# Side-chain choices for an antibody Fv against CspD

The cold shock-like protein CspD, from Gammaproteobacteria, poses a mixed chemical problem. Its site displays tryptophan and phenylalanine rings on exposed strands, bordered by loops that carry lysines and accessible backbone groups. A binder has to cover the rings while offering partners to the polar groups that it shields from water.

Target sequence: MAVGKVKWFNNAKGFGFIVPEDGGEDIFAHYSTIQMEGYRSLKAGQEVTYDVQQGPKGLHAENIGFLEEPER

Starting Fv: VH: QVQLQESGPGLVKPSQTLSLTCSFSGFSIDILATEEGWIRQPSGKGLEWLAHILFYDIISYNPSLKSRLTISKDTSKNQVSLKITSVTAADTAVYFCAHYNYSKERKGYWGQGTLVTVSS VL: DIQMTQSTSSLSASVGDRVTITCRASQSVDGYLNWYQQKPGKAVKLLIYYASSLQSGVPSRFSGSGSGTDYTLTISSLQQEDFATYFCQQDGSAPVTFGQGTKLEIK

The two are predicted to dock like this:
Amino acid sequence: MAVGKVKWFNNAKGFGFIVPEDGGEDIFAHYSTIQMEGYRSLKAGQEVTYDVQQGPKGLHAENIGFLEEPER
Amino acid sequence: QVQLQESGPGLVKPSQTLSLTCSFSGFSIDILATEEGWIRQPSGKGLEWLAHILFYDIISYNPSLKSRLTISKDTSKNQVSLKITSVTAADTAVYFCAHYNYSKERKGYWGQGTLVTVSS
Amino acid sequence: DIQMTQSTSSLSASVGDRVTITCRASQSVDGYLNWYQQKPGKAVKLLIYYASSLQSGVPSRFSGSGSGTDYTLTISSLQQEDFATYFCQQDGSAPVTFGQGTKLEIK
């Protein structure tokens, strides 16, 4: 499980990129991998957790969630 | 070195199906975070978006035309195609394909366009 | 559908002038606003994406600004090669829509 920050996410296109906190290349994020009830979008600057997967066309994020629970 | 080339029939009769192909060279369309699309421009008029196909094969069509449009992507040939059924004179235009790569540094390219005339 | 309006269809200017082209959306597009350059017989070029980001290879005299419904393309010092038609385009809401274009003529 990795941590990063949403670089940008276009709601109409359903994808964007995450900047990993520990460096490296930006990670592709698709709306179908968001683990948020009723939401299919992210916002630039959101801190997220995700799993990095090796797909046939490159690395992408899966199981995208919030870094912290909102009730703190 | 990036090249997009539209290929089409030039002349199509009313009621027939217009088929267009865009061939890409200098890069692969089989990569993450890409978009291929079709735009048309009637003579002396504005640009009209027709369709796009995104990575993961998410397809979107212009709603005013969607019943007549089919976009498809063939990564083995590095090509994207558009079909428009039941054409009329209103479909006469220059047709452009476009490619966008949204990864590190956004790059967007259009072809030079191909004229299609619908006439009896 | 979001209608994109470029209020000026034709604009004349001299080499060296500062030129501003405006674009208004019928609804907010949240900065998902792109600018393109079209020259006769040549491929359309993407100049600016996401309101203000310059595409690689585009001269720095081009800049974009704006938010919400109002967006501007600026050429800080007009060059001979900048004679063209300029289109704004939103891609923040489906369907994708374009402004009608502004033709820039060099005096």

All structures and binding outcomes here are computed predictions, with no affinity measurements behind them. Numbering runs sequentially along each chain and follows no antibody scheme. Each variant is compared with the parent, the best design up to that point.

In the starting model, heavy-chain Leu32, Ala33, Leu54, Phe55, Tyr56 and Tyr102 cover the target's Trp8, Phe15, Phe17, Phe28 and His30. Target Lys13 forms salt bridges with heavy-chain Glu35 and light-chain Asp91, target Lys57 pairs with heavy-chain Asp30, and target Glu25 with heavy-chain Lys104. Light-chain Tyr32 meets target Phe9 and Asn10.

## 1. Heavy-chain position 58

Changing heavy-chain isoleucine 58 to lysine gives a predicted gain. The isoleucine, in CDR-H2, only grazes target His30, whereas the lysine hydrogen-bonds to the backbone of target Ala12. A long side chain ending in a donor plausibly suits this exposed loop. Heavy-chain Phe55 also gains contact with target Phe15, while it and heavy-chain Asp30 stop packing against target Lys57. The lysine is carried forward.

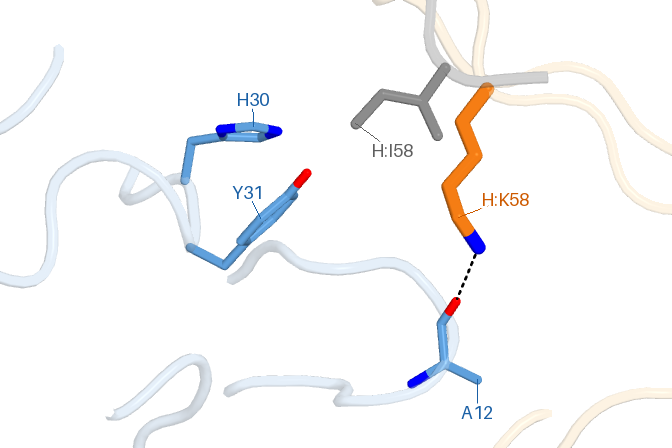
Heavy-chain isoleucine 58 to lysine, with the old side chain in gray, the new one in orange, and target Ala12, His30 and Tyr31 in blue. Dashes in these pictures mark polar contacts in a single prediction; only those that persist from model to model count as bonds in the text.

## 2. Heavy-chain position 32

Heavy-chain leucine 32 to isoleucine leaves predicted binding about the same. This CDR-H1 residue keeps its contacts with target Phe28 and Lys57, loses Gly58, and adds a hydrogen bond between its own backbone and that of Lys57. The small differences may offset one another, and the parent stays.

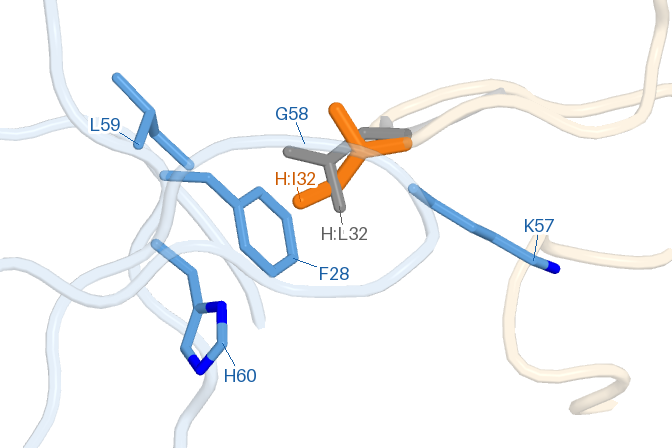
Heavy-chain leucine 32 to isoleucine, beside target Phe28, Lys57 and Gly58.

## 3. Heavy-chain 56 and light-chain 32

With heavy-chain tyrosine 56 to asparagine and light-chain tyrosine 32 to arginine, the variant is predicted to bind more weakly. In CDR-H2, the asparagine loses the hydrogen bond to the target's Lys13 backbone and most contact with His30. In CDR-L1, the arginine still bonds to the backbone of target Phe9 but no longer to that of Asn10.

Target Lys13 also loses its salt bridge to light-chain Asp91 and its hydrogen bond to heavy-chain Tyr102. That disruption may explain the loss, though neither substitution can be blamed alone. Both are dropped.

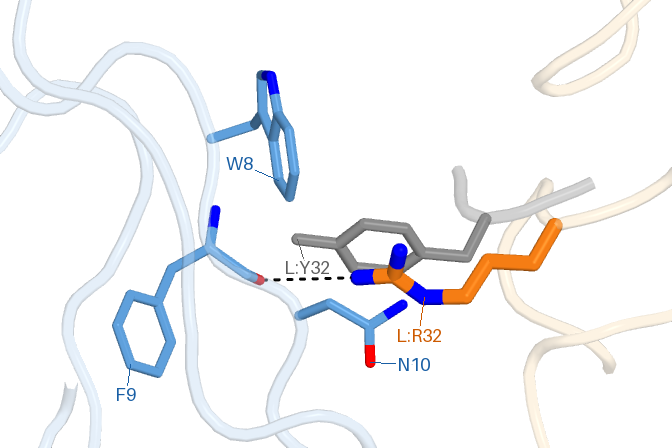
Light-chain tyrosine 32 to arginine, with target Trp8, Phe9 and Asn10.

## 4. Heavy-chain 30 and light-chain 32

Pairing heavy-chain aspartate 30 to asparagine with light-chain tyrosine 32 to serine produces no clear change in silico. The asparagine gives up the CDR-H1 salt bridge to target Lys57, and the short serine loses the hydrogen bonds to the target backbone at Phe9 and Asn10. The contacts do not explain why this costs so little. The parent is retained.

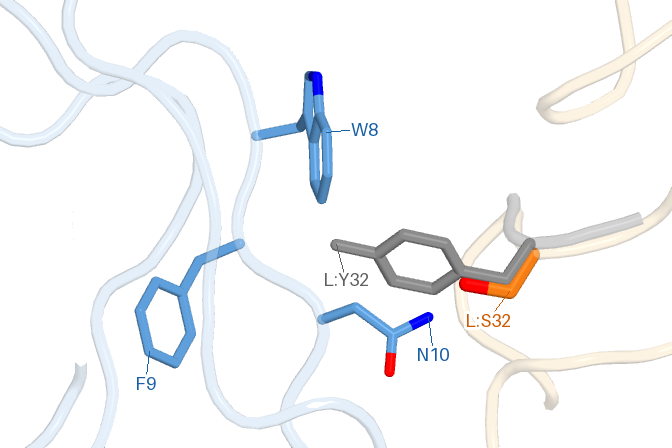
Light-chain tyrosine 32 to serine, with target Trp8, Phe9 and Asn10.

## 5. Heavy-chain position 33

Heavy-chain alanine 33 to tryptophan brings a large predicted loss. In the parent, this CDR-H1 methyl group sits against target Phe17 and Phe28. The variant cannot be placed reliably on the target, so its contacts are unknown. A reasonable inference is that an indole ring has no room here, and the alanine stays.

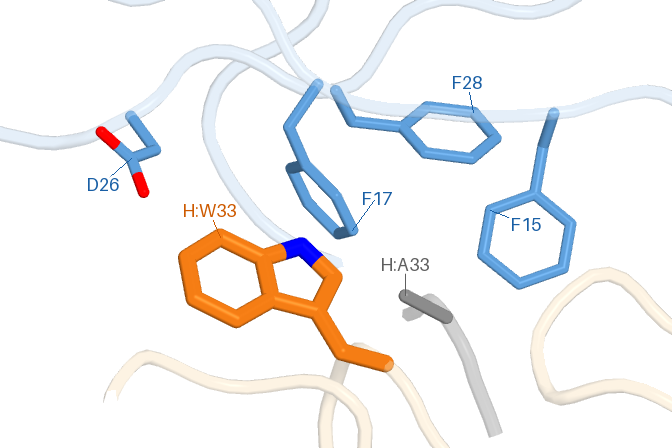
Heavy-chain alanine 33 to tryptophan, with target Phe15, Phe17, Asp26 and Phe28.

## 6. Heavy-chain 31 and light-chain 94

The variant combining heavy-chain isoleucine 31 to glycine and light-chain alanine 94 to leucine outperforms the parent in silico. Before and after, the CDR-H1 position only skims target Lys57, and the CDR-L3 position only skims target Ala12. Direct contacts therefore offer no explanation. Altered loop conformation is possible, but the substitutions are not tested separately. Both enter the parent.

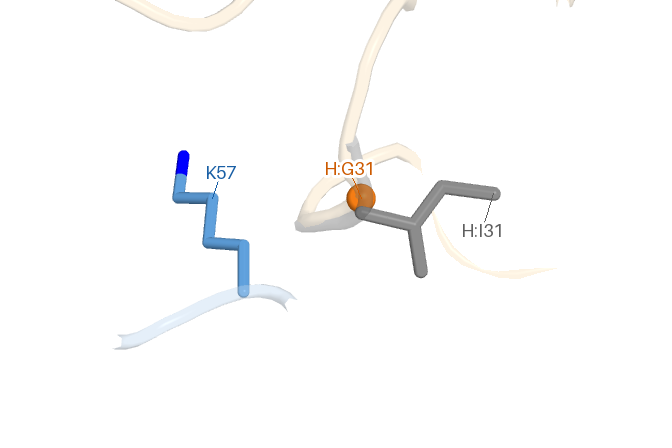
Heavy-chain isoleucine 31 to glycine, near target Lys57.

## 7. Heavy-chain positions 55 and 56

Heavy-chain phenylalanine 55 to leucine and tyrosine 56 to threonine together roughly match the parent in silico. The leucine holds on to target Phe28 but loses Phe15 and a backbone hydrogen bond to Lys57. The threonine leaves target Lys13 and His30 and merely brushes Lys57. Neither CDR-H2 ring appears indispensable, though the smaller residues offer no advantage and are not kept.

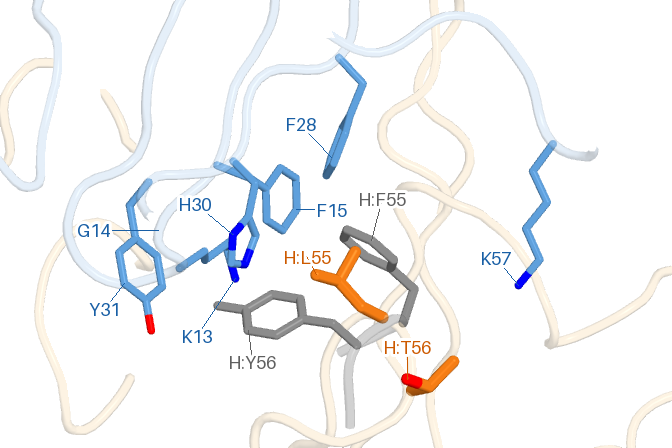
Heavy-chain phenylalanine 55 to leucine and tyrosine 56 to threonine, with target Lys13, Phe15, Phe28, His30 and Lys57.

## 8. Heavy-chain 33 and light-chain 32

Heavy-chain alanine 33 to asparagine, with light-chain tyrosine 32 to arginine, is predicted to bind far more weakly. No reliable arrangement emerges to show what replaces the parent's contacts. Asparagine may be too large or too polar for the space beside target Phe17 and Phe28, consistent with the tryptophan result. However, the arginine also appears in the weaker variant 3 and may contribute. Neither is kept.

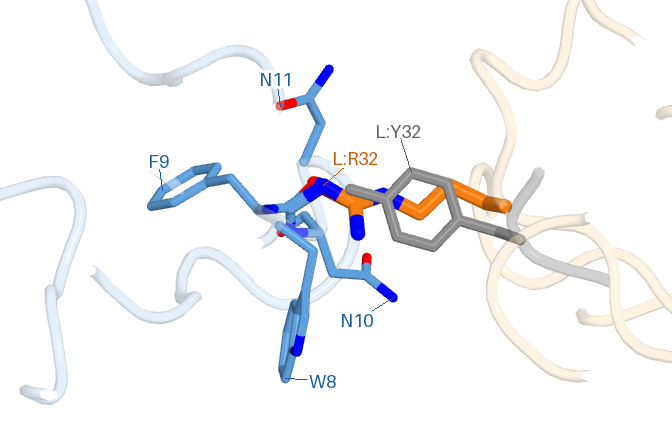
Light-chain tyrosine 32 to arginine, alongside target Trp8, Phe9, Asn10 and Asn11.

## 9. Heavy-chain positions 31 and 102

Predicted binding is essentially unchanged by heavy-chain glycine 31 to aspartate plus tyrosine 102 to phenylalanine. The aspartate remains at the fringe of target Lys57. In CDR-H3, the phenylalanine preserves packing against target Trp8, Lys13 and Phe15 but cannot hydrogen-bond to Lys13. The hydroxyl thus seems dispensable, unless the aspartate compensates for it. The parent stands.

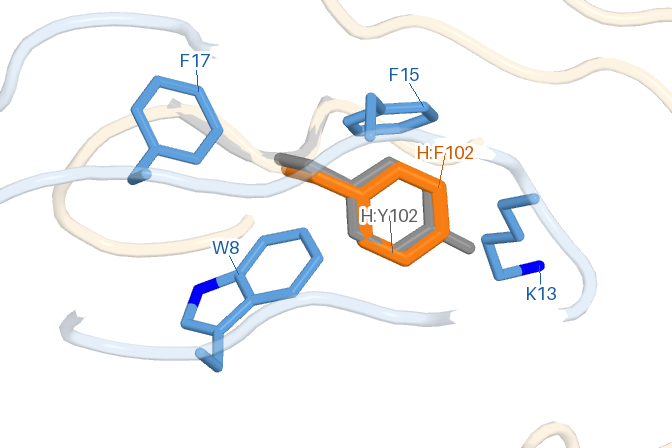
Heavy-chain tyrosine 102 to phenylalanine, among target Trp8, Lys13, Phe15 and Phe17.

## 10. Heavy-chain 55 and light-chain 91

Heavy-chain phenylalanine 55 to tyrosine and light-chain aspartate 91 to glutamine are jointly neutral in silico. The tyrosine keeps the old contacts and adds target His30. The CDR-L3 glutamine loses the salt bridge to target Lys13, yet still lies against it and retains a backbone hydrogen bond to target Asn10. New packing elsewhere, on target Phe17 and Trp8, may balance the missing charge. Neither substitution is adopted.

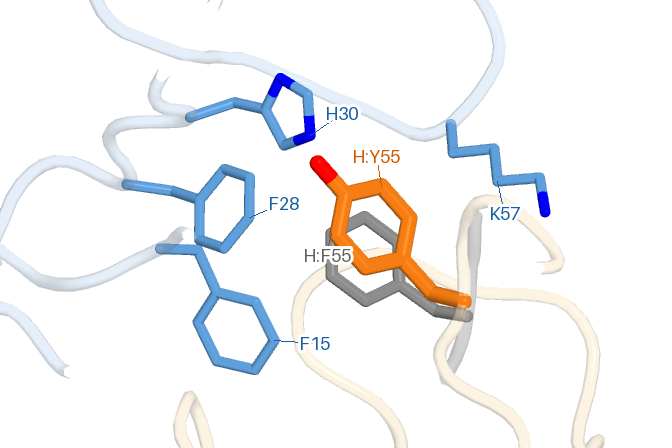
Heavy-chain phenylalanine 55 to tyrosine, with target Phe15, Phe28, His30 and Lys57.

## 11. Heavy-chain positions 102 and 103

Combining heavy-chain tyrosine 102 to methionine with serine 103 to leucine causes a large predicted loss. The methionine reaches target Trp8 and Phe15 but not Lys13, and heavy-chain Lys58 loses its bond to target Ala12. The leucine makes fuller contact with target Phe17 than the serine does. Removal of the ring is a plausible cause, although this pair does not isolate it. Both are discarded.

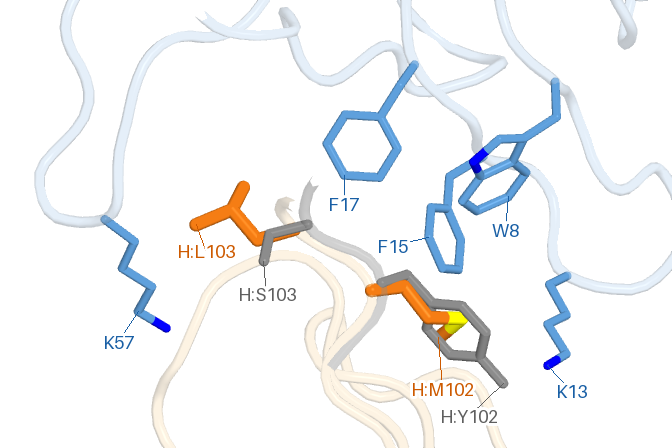
Heavy-chain tyrosine 102 to methionine and serine 103 to leucine, with target Trp8, Lys13, Phe15 and Phe17.

## 12. Heavy-chain position 54

Heavy-chain leucine 54 to tryptophan underperforms by a wide margin in silico. Either CDR-H2 side chain rests against target Lys13 and Phe15, but with tryptophan other contacts fail. Heavy-chain Lys58 loses its hydrogen bond to target Ala12, light-chain Tyr32 loses its bond to target Asn10, and light-chain Tyr50 leaves target Trp8. The extra bulk probably shifts how the Fv sits, and leucine is retained.

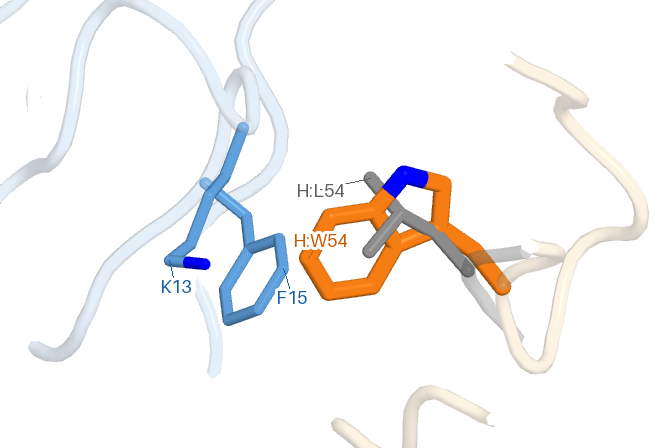
Heavy-chain leucine 54 to tryptophan, next to target Lys13 and Phe15.

## 13. Light-chain position 93

Light-chain serine 93 to glutamate makes little difference to predicted binding. Both residues have only marginal contact with target Ala12, and the added CDR-L3 charge finds no salt-bridge partner. Heavy-chain Leu32 loses contact with target Gly58 at no evident cost. The parent is unchanged.

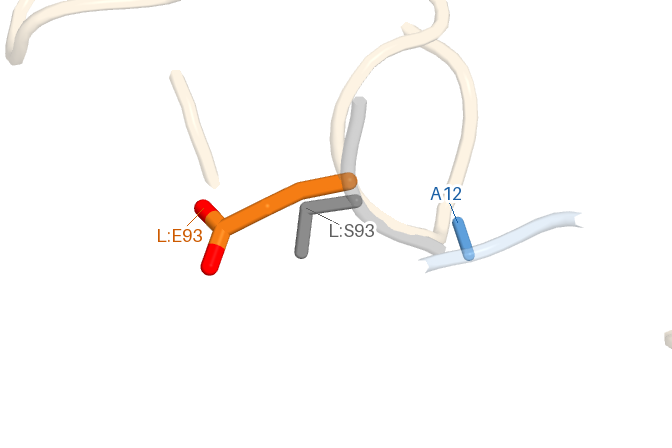
Light-chain serine 93 to glutamate, near target Ala12.

## 14. Heavy-chain 104 and light-chain 91

With heavy-chain lysine 104 to histidine and light-chain aspartate 91 to glutamate, the prediction stays level with the parent. The CDR-H3 lysine by now only brushes target Lys7 and Glu25, so the histidine's lack of any stable contact probably costs little. The glutamate preserves the salt bridge to target Lys13 and the backbone bond to Asn10. Neither is carried forward.

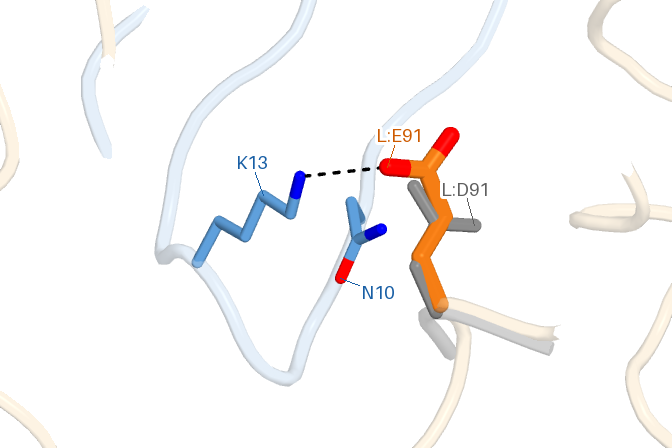
Light-chain aspartate 91 to glutamate, with target Asn10 and Lys13.

## 15. Arginine at heavy-chain 102

Changing heavy-chain tyrosine 102 to arginine yields a variant predicted to bind much more weakly. The arginine still lies against target Trp8 and Phe15, but the packing and hydrogen bond with target Lys13 give way to a close approach of positive charges. Repulsion likely compounds the loss of the ring. The tyrosine remains.

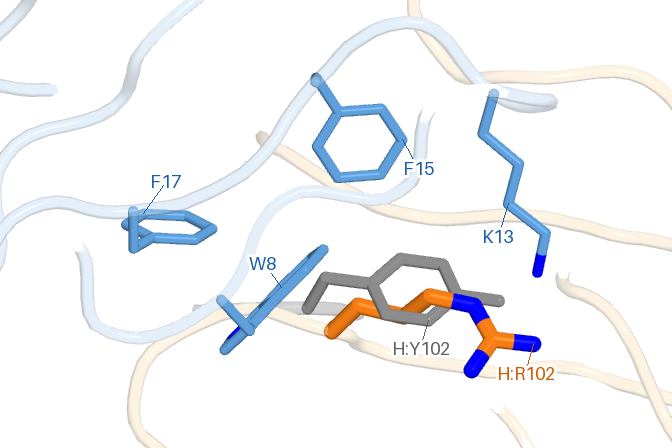
Heavy-chain tyrosine 102 to arginine, among target Trp8, Lys13, Phe15 and Phe17.

## 16. Valine at heavy-chain 102

Heavy-chain tyrosine 102 to valine results in a large predicted loss and is not kept. Valine contacts target Trp8 and Phe15 but not Lys13. Since it carries no charge, repulsion cannot be the general explanation here. Of the replacements tried, only phenylalanine is tolerated, which suggests that an aromatic ring is needed to span the target's rings and the neighbouring lysine.

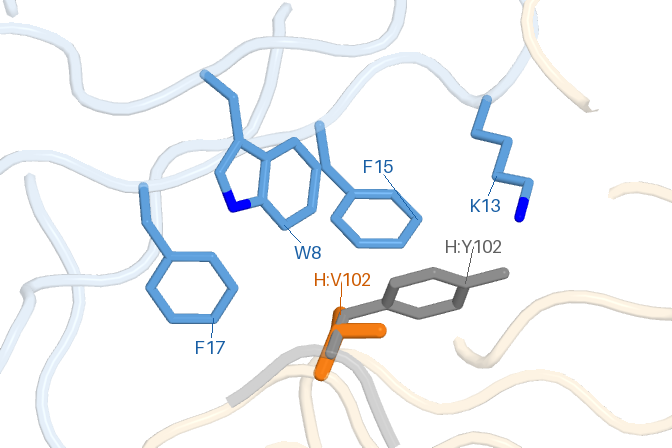
Heavy-chain tyrosine 102 to valine, among target Trp8, Lys13, Phe15 and Phe17.

## 17. Heavy-chain position 32

Heavy-chain leucine 32 to methionine performs on a par with the parent in silico. Like isoleucine, methionine keeps target Phe28 and Lys57 and lets go of Gly58. The position appears to accept several similarly sized hydrophobic shapes. Leucine stays.

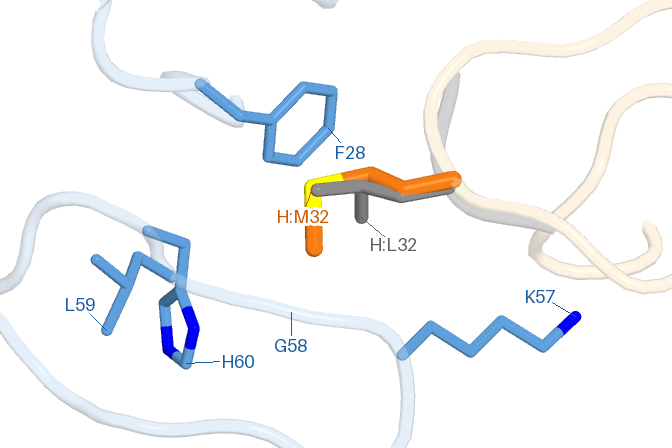
Heavy-chain leucine 32 to methionine, beside target Phe28, Lys57 and Gly58.

## 18. Heavy-chain 56 and light-chain 93

The variant with heavy-chain tyrosine 56 to aspartate and light-chain serine 93 to aspartate is predicted to bind more tightly. Heavy-chain Asp56 hydrogen-bonds to target His30, replacing the tyrosine's packing there and its bond to the Lys13 backbone. Light-chain Asp93 remains marginal to target Ala12. Heavy-chain Phe55 gains target His30, and heavy-chain Tyr102 and Ser103 gain target Phe17, although Tyr102 keeps only its hydrogen bond with target Lys13.

The new bond, the repacking or added negative charge near a lysine-bearing site could each help, so the credit cannot be divided. Both substitutions are kept.

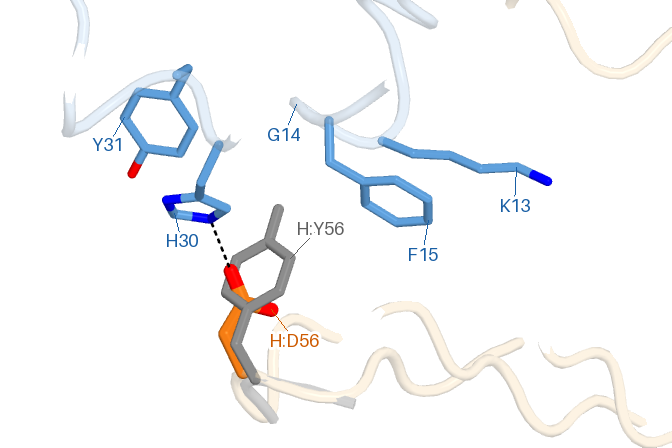
Heavy-chain tyrosine 56 to aspartate, with target Lys13, Phe15, His30 and Tyr31.

## The resulting design

Variant 18 is the best overall: VH: QVQLQESGPGLVKPSQTLSLTCSFSGFSIDGLATEEGWIRQPSGKGLEWLAHILFDDKISYNPSLKSRLTISKDTSKNQVSLKITSVTAADTAVYFCAHYNYSKERKGYWGQGTLVTVSS VL: DIQMTQSTSSLSASVGDRVTITCRASQSVDGYLNWYQQKPGKAVKLLIYYASSLQSGVPSRFSGSGSGTDYTLTISSLQQEDFATYFCQQDGDLPVTFGQGTKLEIK

It differs from the start by heavy-chain Gly31, Asp56 and Lys58 and light-chain Asp93 and Leu94. It is predicted to bind far more tightly than the starting Fv, with moderate confidence in the modelled interface.

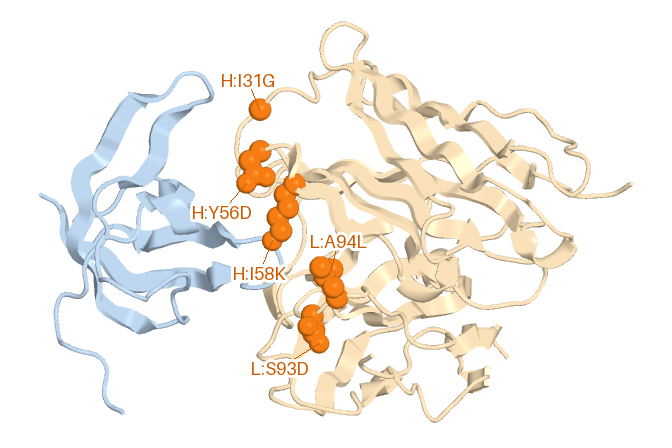
The whole final complex, with CspD in pale blue, the Fv in pale orange, and side chains that differ from the start as orange spheres.

## What CspD wants from a binder

The predictions favor a closely fitted cover over the target's aromatic face. Heavy-chain 102 calls for tyrosine or phenylalanine beside target Trp8, Lys13 and Phe15. A small residue, alanine, suits heavy-chain 33 against target Phe17 and Phe28, and leucine suits heavy-chain 54 beside target Lys13. Heavy-chain 32 and 55 accept a wider choice of largely hydrophobic side chains at target Phe28.

Around the rim, the predictions favor lysine at heavy-chain 58 to reach the target's Ala12 backbone. Heavy-chain Asp56 with light-chain Asp93, and heavy-chain Gly31 with light-chain Leu94, are supported only as pairs. Heavy-chain Glu35 and light-chain Asp91 give target Lys13 acidic partners, though the salt bridges from light-chain 91 and heavy-chain 30 can each be lost in a paired variant without clear cost.

The choices to avoid are tryptophan at heavy-chain 33 or 54 and a non-aromatic residue at heavy-chain 102, whether neutral or positive. Asparagine at heavy-chain 33 and arginine at light-chain 32 also deserve caution, as they appear only in pairs predicted to bind more weakly.